Antibody changes against a Flavobacteriaceae HMA domain-containing protein

Target, the HMA domain-containing protein: MLPPFRSEIRNSPSQQTIKIYLSDESLDANIKSHLEHFTEIESIEITDTIEQNRADENLTIILKDSVDINRMKASIDSSLWWYFERDMADD

Starting antibody Fv, numbered sequentially along each chain (H: heavy, L: light; unprefixed residues are the target's): VH: EVQLQQPGPVLVKPGASVRMSCKASGYTFTHGIINWVKQSHGKSLEWIGIIYPGDGDTKYNQKFKGKATLTVDTSSSTAYMELNSLTSEDSAVYYCTRRDLFSADADELDYWGQGTSVTVSS VL: DVVLTQTPLSLPVNIGDQASISCKSTKSYPPWREPYFLDWYLQKPGQSPQLLIYLASFRASGVPDRFSGSGSGTDFTLKISRVEAEDLGVYYCFQGPWPLTFGSGTKLEIK

The predicted pose of the binder on its target:
């Protein structure tokens, strides 16, 4: 079974950024709403992409300047696993 | 500051039910999940179940399905666990614990109540 | 069913010793399923458990750097580089998000 999401650190000189790729693009708004509870996130943008392959990014997470990017990626990934595995569990 | 307030010791008779509270404060109640954990005297920790306060959804350890019922009252930021058909094997300390789903800040990830001691005595 | 097996069950030490506690899970995750939801707790006598390590390797706030967590897949380790008196108690590993399961516990005690 393919993973329900993948994330990548994509920093630039002026921004700390994490990209989220979703297997089910219909979940973009739901995942944005789920992740908006993180106070360390400045903004979340849903990317309107003409899909060329399944590697196109769905969400761009802009982080506040003072966060540890590796800890943030781990925490976001853990939160998304809570989201997806909750739906995958019995009942 | 985060707090999970649990009632003090209770003594109950076999066959009865007990409902214990876990009153949360110091954080947004719907941002954390609430777990319930059993510890019999001198024994290891056992996970009972989890409740998502935002919608009241629950998952249970199979061992405790039918024994424990988890609910929340979001208006009072309180989680509840009810144990039914009590026996001496239910005598234990019961903890509620909160895990934040939406923070990388290590200060706010995890909090435990002091526990409620339940003694089932004939 | 997921079982977390901790070894040893009892670990007698002298103050200043290095200590190492193992947690082995019966749940095999695909290689891309990261981070591992594997926490370490310490329960000191008469107290509620307290979080030491989360997501296998991150220290919780206020936890001294003599504590370190590592591991991947099904095998995880908590290390204490120099045991102090306040480190004594029972250590538990804990795996989630689903299913949630505690390890059997390891008692760290004075030799």

All structures and binding effects here come from prediction, not from laboratory tests.

1. Problem: Do H:K59D and H:L101I make the starting design, our first reference, a less effective binder? Solution: No, it is predicted to be equally effective, so the reference stands. In CDR-H3, H:Ile101 preserves leucine's packing on Trp82 and backbone hydrogen bond to Ser79. In CDR-H2, H:Asp59 trades contact with Ala89 for a like charge near Asp90, at no evident net cost.

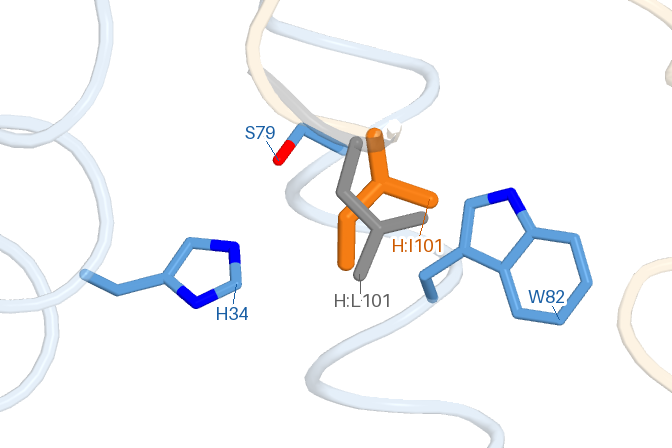
H:L101I beside His34, Ser79 and Trp82, with the old side chain gray, the new one orange and target residues blue. In every panel, a dashed line is a polar contact in that particular model; the text counts only contacts that most of the models share.

2. Problem: Would a candidate with H:H31T and H:S103E be preferred over the reference? Solution: No, neither is predicted to bind better, and the changes are dropped. H:Thr31 only grazes His37, which the histidine rested against. H:Glu103 puts a negative charge near Glu40, and H:Ala104 loses its backbone hydrogen bond there. The contacts leave this tolerance unexplained.

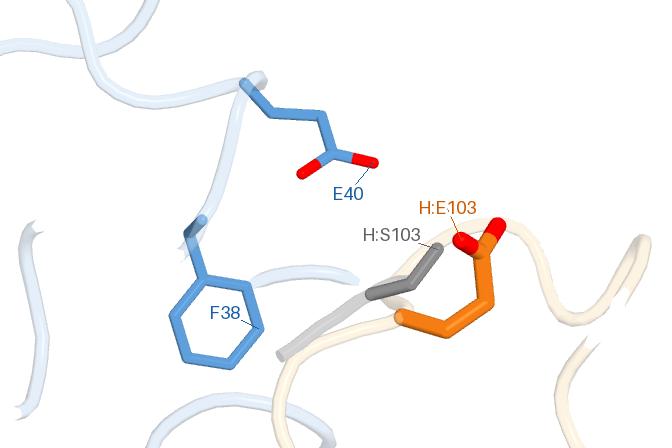
H:S103E with target Phe38 and Glu40.

3. Problem: Do H:S103G and L:F37I improve binding, or are they a liability? Solution: Neither; they are computed to be neutral and are not kept. H:Gly103 makes a backbone hydrogen bond to Ser75, which serine only brushed. L:Ile37 in CDR-L1 still meets Trp82 and adds Ser78, so an aromatic ring seems unnecessary here.

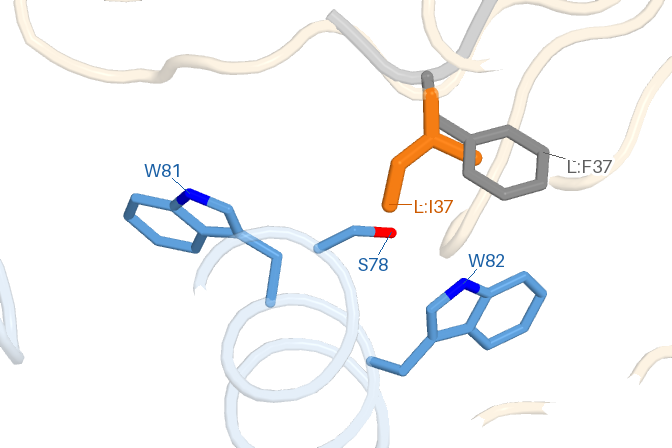
L:F37I with target Ser78, Trp81 and Trp82.

4. Problem: Do H:Y52F and H:S103T render the binder less effective? Solution: No, more effective in the prediction, and this candidate becomes the reference. H:Phe52 retains tyrosine's contact with Arg86 and also reaches Trp82. H:Thr103 hydrogen-bonds to Glu40 and, through backbone, to Ser75. Added nonpolar packing and a hydroxyl paired with a carboxylate could both help.

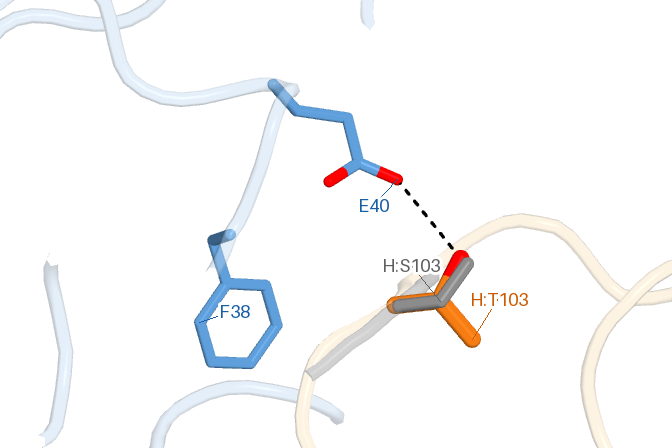
H:S103T with target Phe38 and Glu40.

5. Problem: Would the H:F52D, L:P97K variant be preferred for engaging the target? Solution: No, the reference is predicted to bind far better and stays. H:Asp52 gains a salt bridge to Arg86 but leaves Trp82, as do L:Lys97 and L:Leu100 in CDR-L3. The new charge pair probably cannot repay that lost hydrophobic cover.

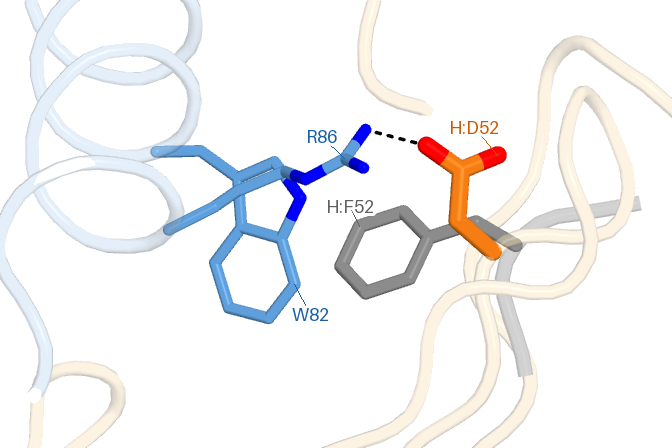
H:F52D with target Trp82 and Arg86.

6. Problem: Do H:F52S and L:P35V help binding or hinder it? Solution: They are a predicted liability and are discarded. Small, polar H:Ser52 loses Trp82 and scarcely reaches Arg86. L:Val35 keeps proline's contact with Asp77 but not Ala74, and L:Glu34 loses its backbone hydrogen bond to Trp81. Either change could be responsible.

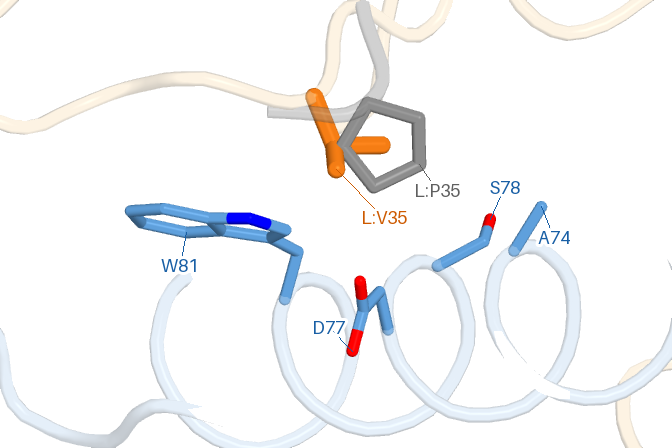
L:P35V with target Ala74, Asp77, Ser78 and Trp81.

7. Problem: Do L:R33F and L:E34Q make the binder less effective? Solution: Yes, in the model, so the reference remains. L:Phe33 lies against Trp81 and Asp77 but cannot reproduce arginine's salt bridge to Glu85. The backbone hydrogen bond at L:34 moves from Trp81 to Lys73. The antibody shifts, gaining CDR-L1 packing while losing heavy-chain bonds to His37 and Ser79.

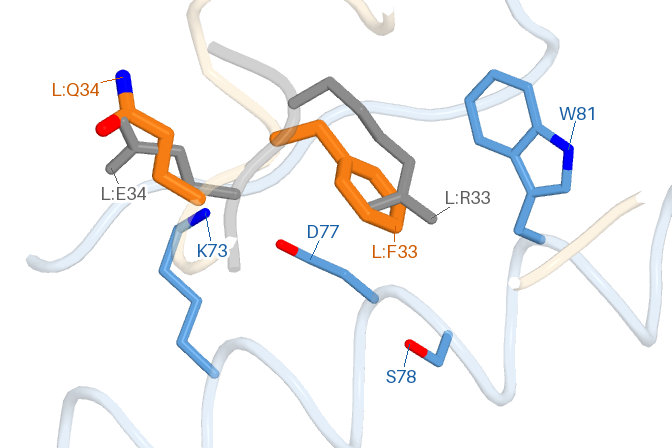
L:R33F and L:E34Q with target Lys73, Asp77, Ser78 and Trp81, the old binder overlaid on the new pose.

8. Problem: Would a candidate with H:L101M, H:F102E, L:E34S and L:F58L be preferred? Solution: No, the reference is expected to bind better and is retained. H:Met101 and L:Ser34 preserve their predecessors' contacts. H:Glu102, however, keeps only His37 from the His34, His37 and Phe38 patch, and L:Leu58 in CDR-L2 withdraws from Asn70, Arg71 and Ala74. Losing these broad aromatic faces is the likely cost.

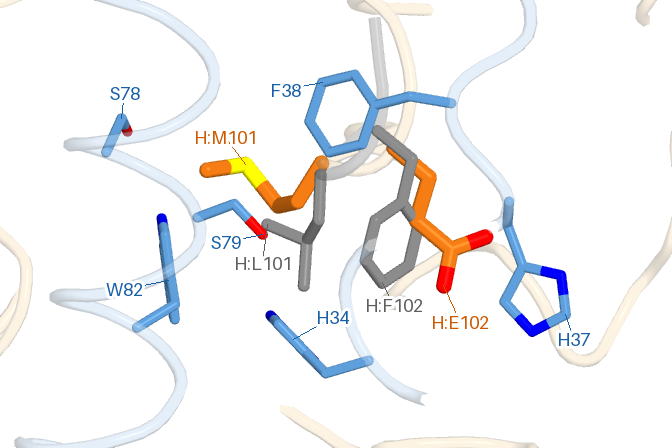
H:F102E and H:L101M with target His34, His37, Phe38, Ser78, Ser79 and Trp82.

9. Problem: Are H:F102V and L:L55I an improvement or a liability? Solution: A liability, by prediction, and neither is kept. H:Val102 no longer reaches His34, L:Ile55 holds Ala74 but loses Ser78, and backbone hydrogen bonds to Ser75 and Trp81 disappear. Both positions remain hydrophobic, suggesting that reach and shape matter too.

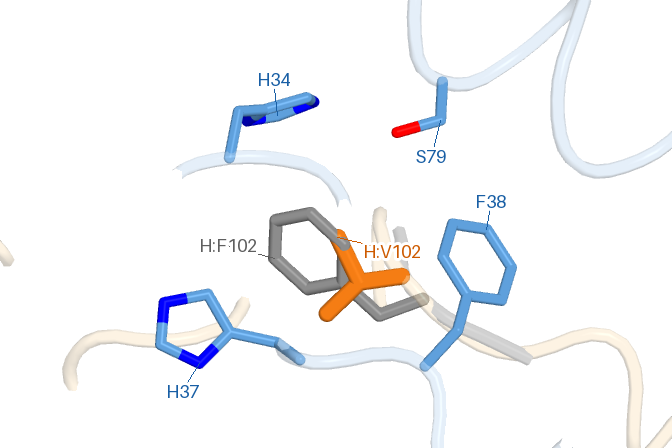
H:F102V with target His34, His37, Phe38 and Ser79.

10. Problem: Do L:F37P and L:W98F render the binder less effective? Solution: No, it is modelled as more effective and becomes the reference. L:Pro37 gives up Trp82, but L:Phe98 nestles against Trp82, Glu85, Arg86 and Ala89, where tryptophan met only Ala89. The smaller ring may fit this helix surface better, though proline could also help by shaping CDR-L1.

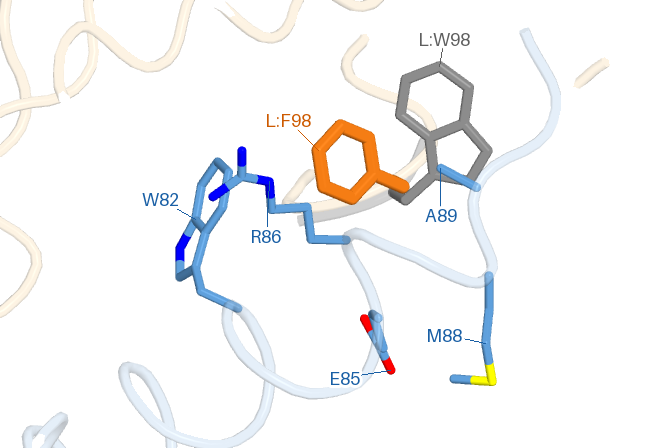
L:W98F with target Trp82, Glu85, Arg86, Met88 and Ala89.

11. Problem: Would the L:R33N, L:P35S variant be preferred? Solution: No, the reference is computed to bind far better and stays. L:Asn33 loses both the Trp81 packing and the Glu85 salt bridge, merely brushing Phe5. L:Ser35 leaves Ala74 and forms hydrogen bonds to Asp77 and Trp81, which apparently cannot compensate.

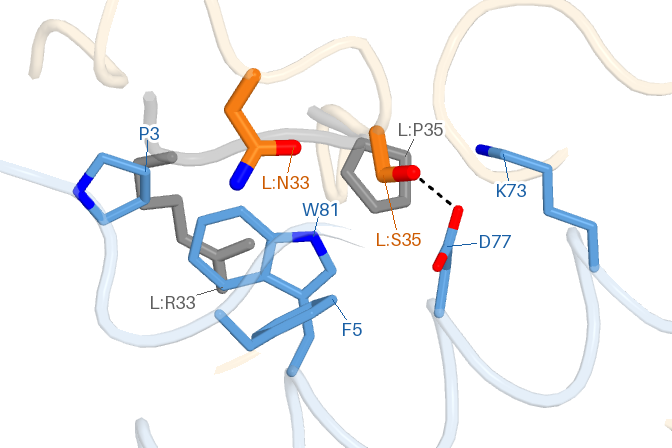
L:R33N and L:P35S with target Pro3, Phe5, Lys73, Asp77 and Trp81, the old binder overlaid on the new pose.

12. Problem: Do H:D55E and L:R33G improve binding, or are they a liability? Solution: They are a large predicted liability and are dropped. H:Glu55 maintains the salt bridge to Arg86, whereas L:Gly33 has no lasting target contact and its neighbours rearrange. The missing arginine, whose long chain covers Trp81 while its charge meets Glu85, is the likelier cause.

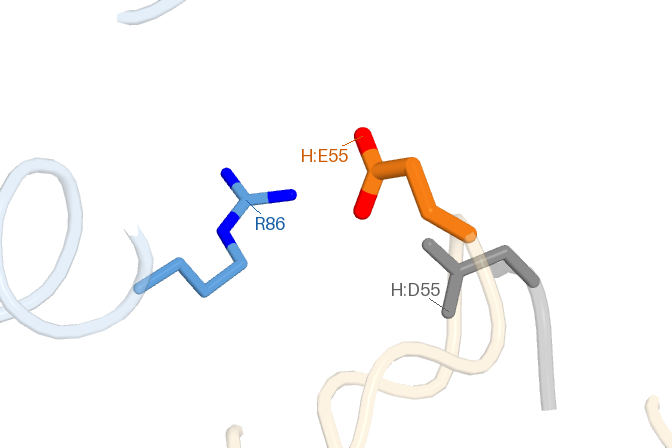
H:D55E with target Arg86.

13. Problem: Do H:F102Y, L:Y54H, L:L55P and L:P97R make the binder less effective? Solution: Yes, as predicted they do, and the reference holds. H:Tyr102 covers the same patch as phenylalanine. Framework L:His54 loses tyrosine's hydrogen bond to Arg71, L:Pro55 abandons Ala74 and Ser78, and L:Arg97 leaves Trp82 and only grazes Glu85. The light-chain losses look more consequential.

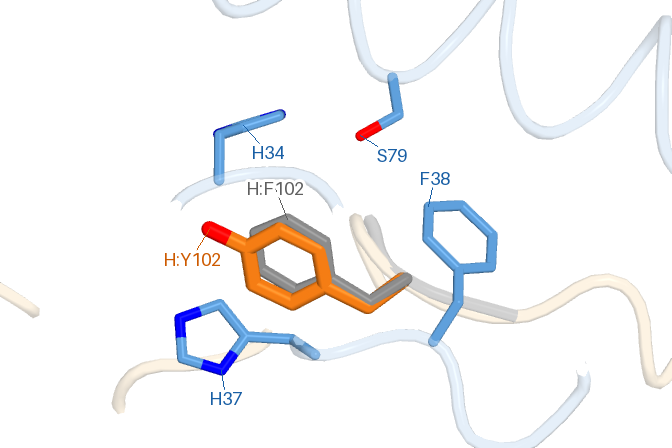
H:F102Y with target His34, His37, Phe38 and Ser79.

14. Problem: Would a candidate with H:D100H, L:Y29F, L:E34R and L:P97S be preferred? Solution: Yes, it is predicted to bind better and becomes the reference. H:100 and L:29 make no lasting target contact before or after, L:Arg34 keeps the backbone hydrogen bond to Trp81, and L:Ser97 loses proline's packing on Trp82 and Glu85. These contacts do not explain the gain; removing two negative charges near an acidic target might contribute.

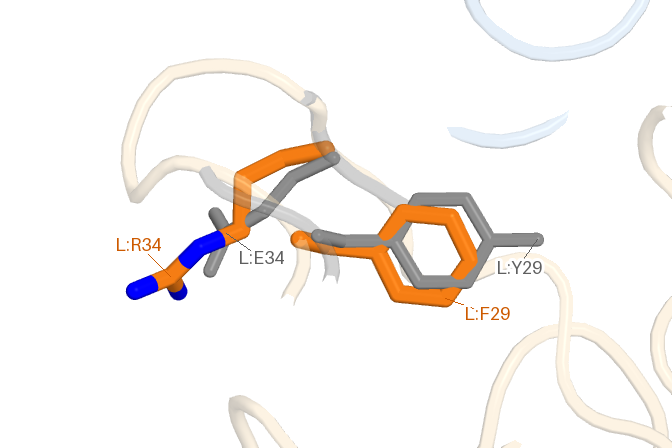
L:E34R and L:Y29F, with no target residue close enough to be drawn.

15. Problem: Do H:F52V and L:Y54L help binding or hinder it? Solution: They are expected to hinder it and are not kept. H:Val52 still touches Trp82 and Arg86, although with a smaller side chain. L:Leu54 rests on Arg71 but lacks a hydroxyl to hydrogen-bond with it, and L:Arg59 loses its backbone bond there too. Weaker anchoring at Arg71 may be the cost.

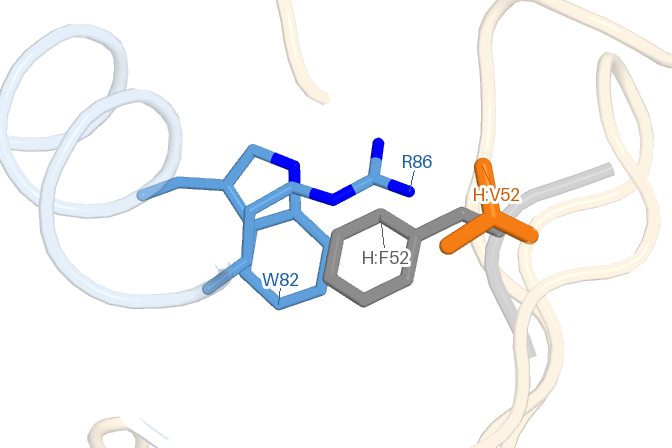
H:F52V with target Trp82 and Arg86.

16. Problem: Do H:D55T and H:F102Y render the binder less effective? Solution: No, it is computed to be equally effective, and the reference stays. H:Tyr102 again covers His34, His37 and Phe38. H:Thr55 gives up a salt bridge to Arg86, perhaps affordably because H:Asp57 also pairs with that arginine.

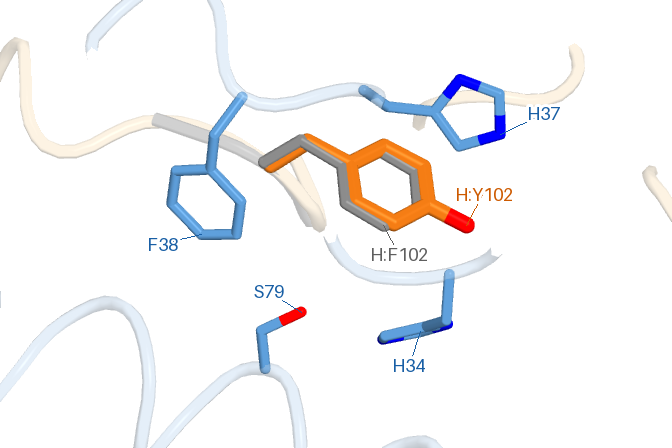
H:F102Y beside target His34, His37, Phe38 and Ser79.

The best design overall is candidate 14, which carries H:Y52F, H:D100H, H:S103T, L:Y29F, L:E34R, L:F37P, L:P97S and L:W98F. It is predicted to bind far better than the start, with a confidently modelled interface.

Final sequence: VH: EVQLQQPGPVLVKPGASVRMSCKASGYTFTHGIINWVKQSHGKSLEWIGIIFPGDGDTKYNQKFKGKATLTVDTSSSTAYMELNSLTSEDSAVYYCTRRHLFTADADELDYWGQGTSVTVSS VL: DVVLTQTPLSLPVNIGDQASISCKSTKSFPPWRRPYPLDWYLQKPGQSPQLLIYLASFRASGVPDRFSGSGSGTDFTLKISRVEAEDLGVYYCFQGSFPLTFGSGTKLEIK

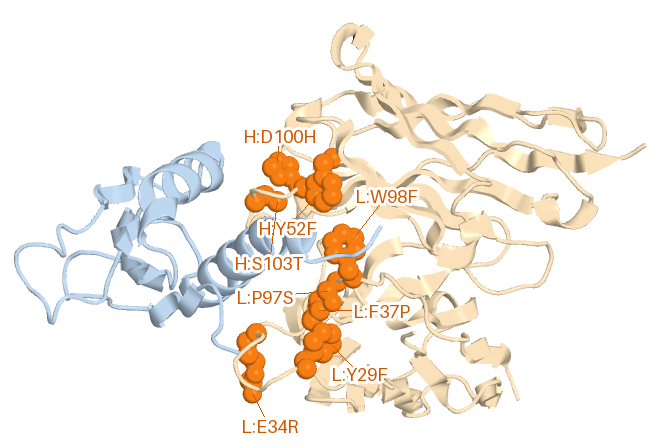
The final complex, target pale blue and binder pale orange, with side chains that differ from the start as orange spheres.

What does this target want? Since changes always come in groups, individual preferences are inferences. The predictions favor hydrophobic cover around Trp82, supplied by H:Ile33, H:Ile50, H:Phe52, H:Leu101, L:Phe98 and L:Leu100. They favor arginine at L:33 for Trp81 and Glu85, and an aromatic ring at H:102 for His34, His37 and Phe38. Along the helix from Asn70 to Ser79, they favor L:Tyr54 for its hydrogen bond to Arg71, with L:Pro35, L:Leu55 and L:Phe58 for packing. Threonine suits H:103, beside Glu40 and Ser75. An acidic partner suits Arg86, though H:Asp55 appears replaceable while H:Asp57 remains.

The predictions argue against replacing L:Arg33 or L:Tyr54, shrinking the rings at H:52 or H:102, and trading close packing for an extra polar bond. Long basic residues at L:97 appear only in weaker candidates, whereas serine is compatible with the best.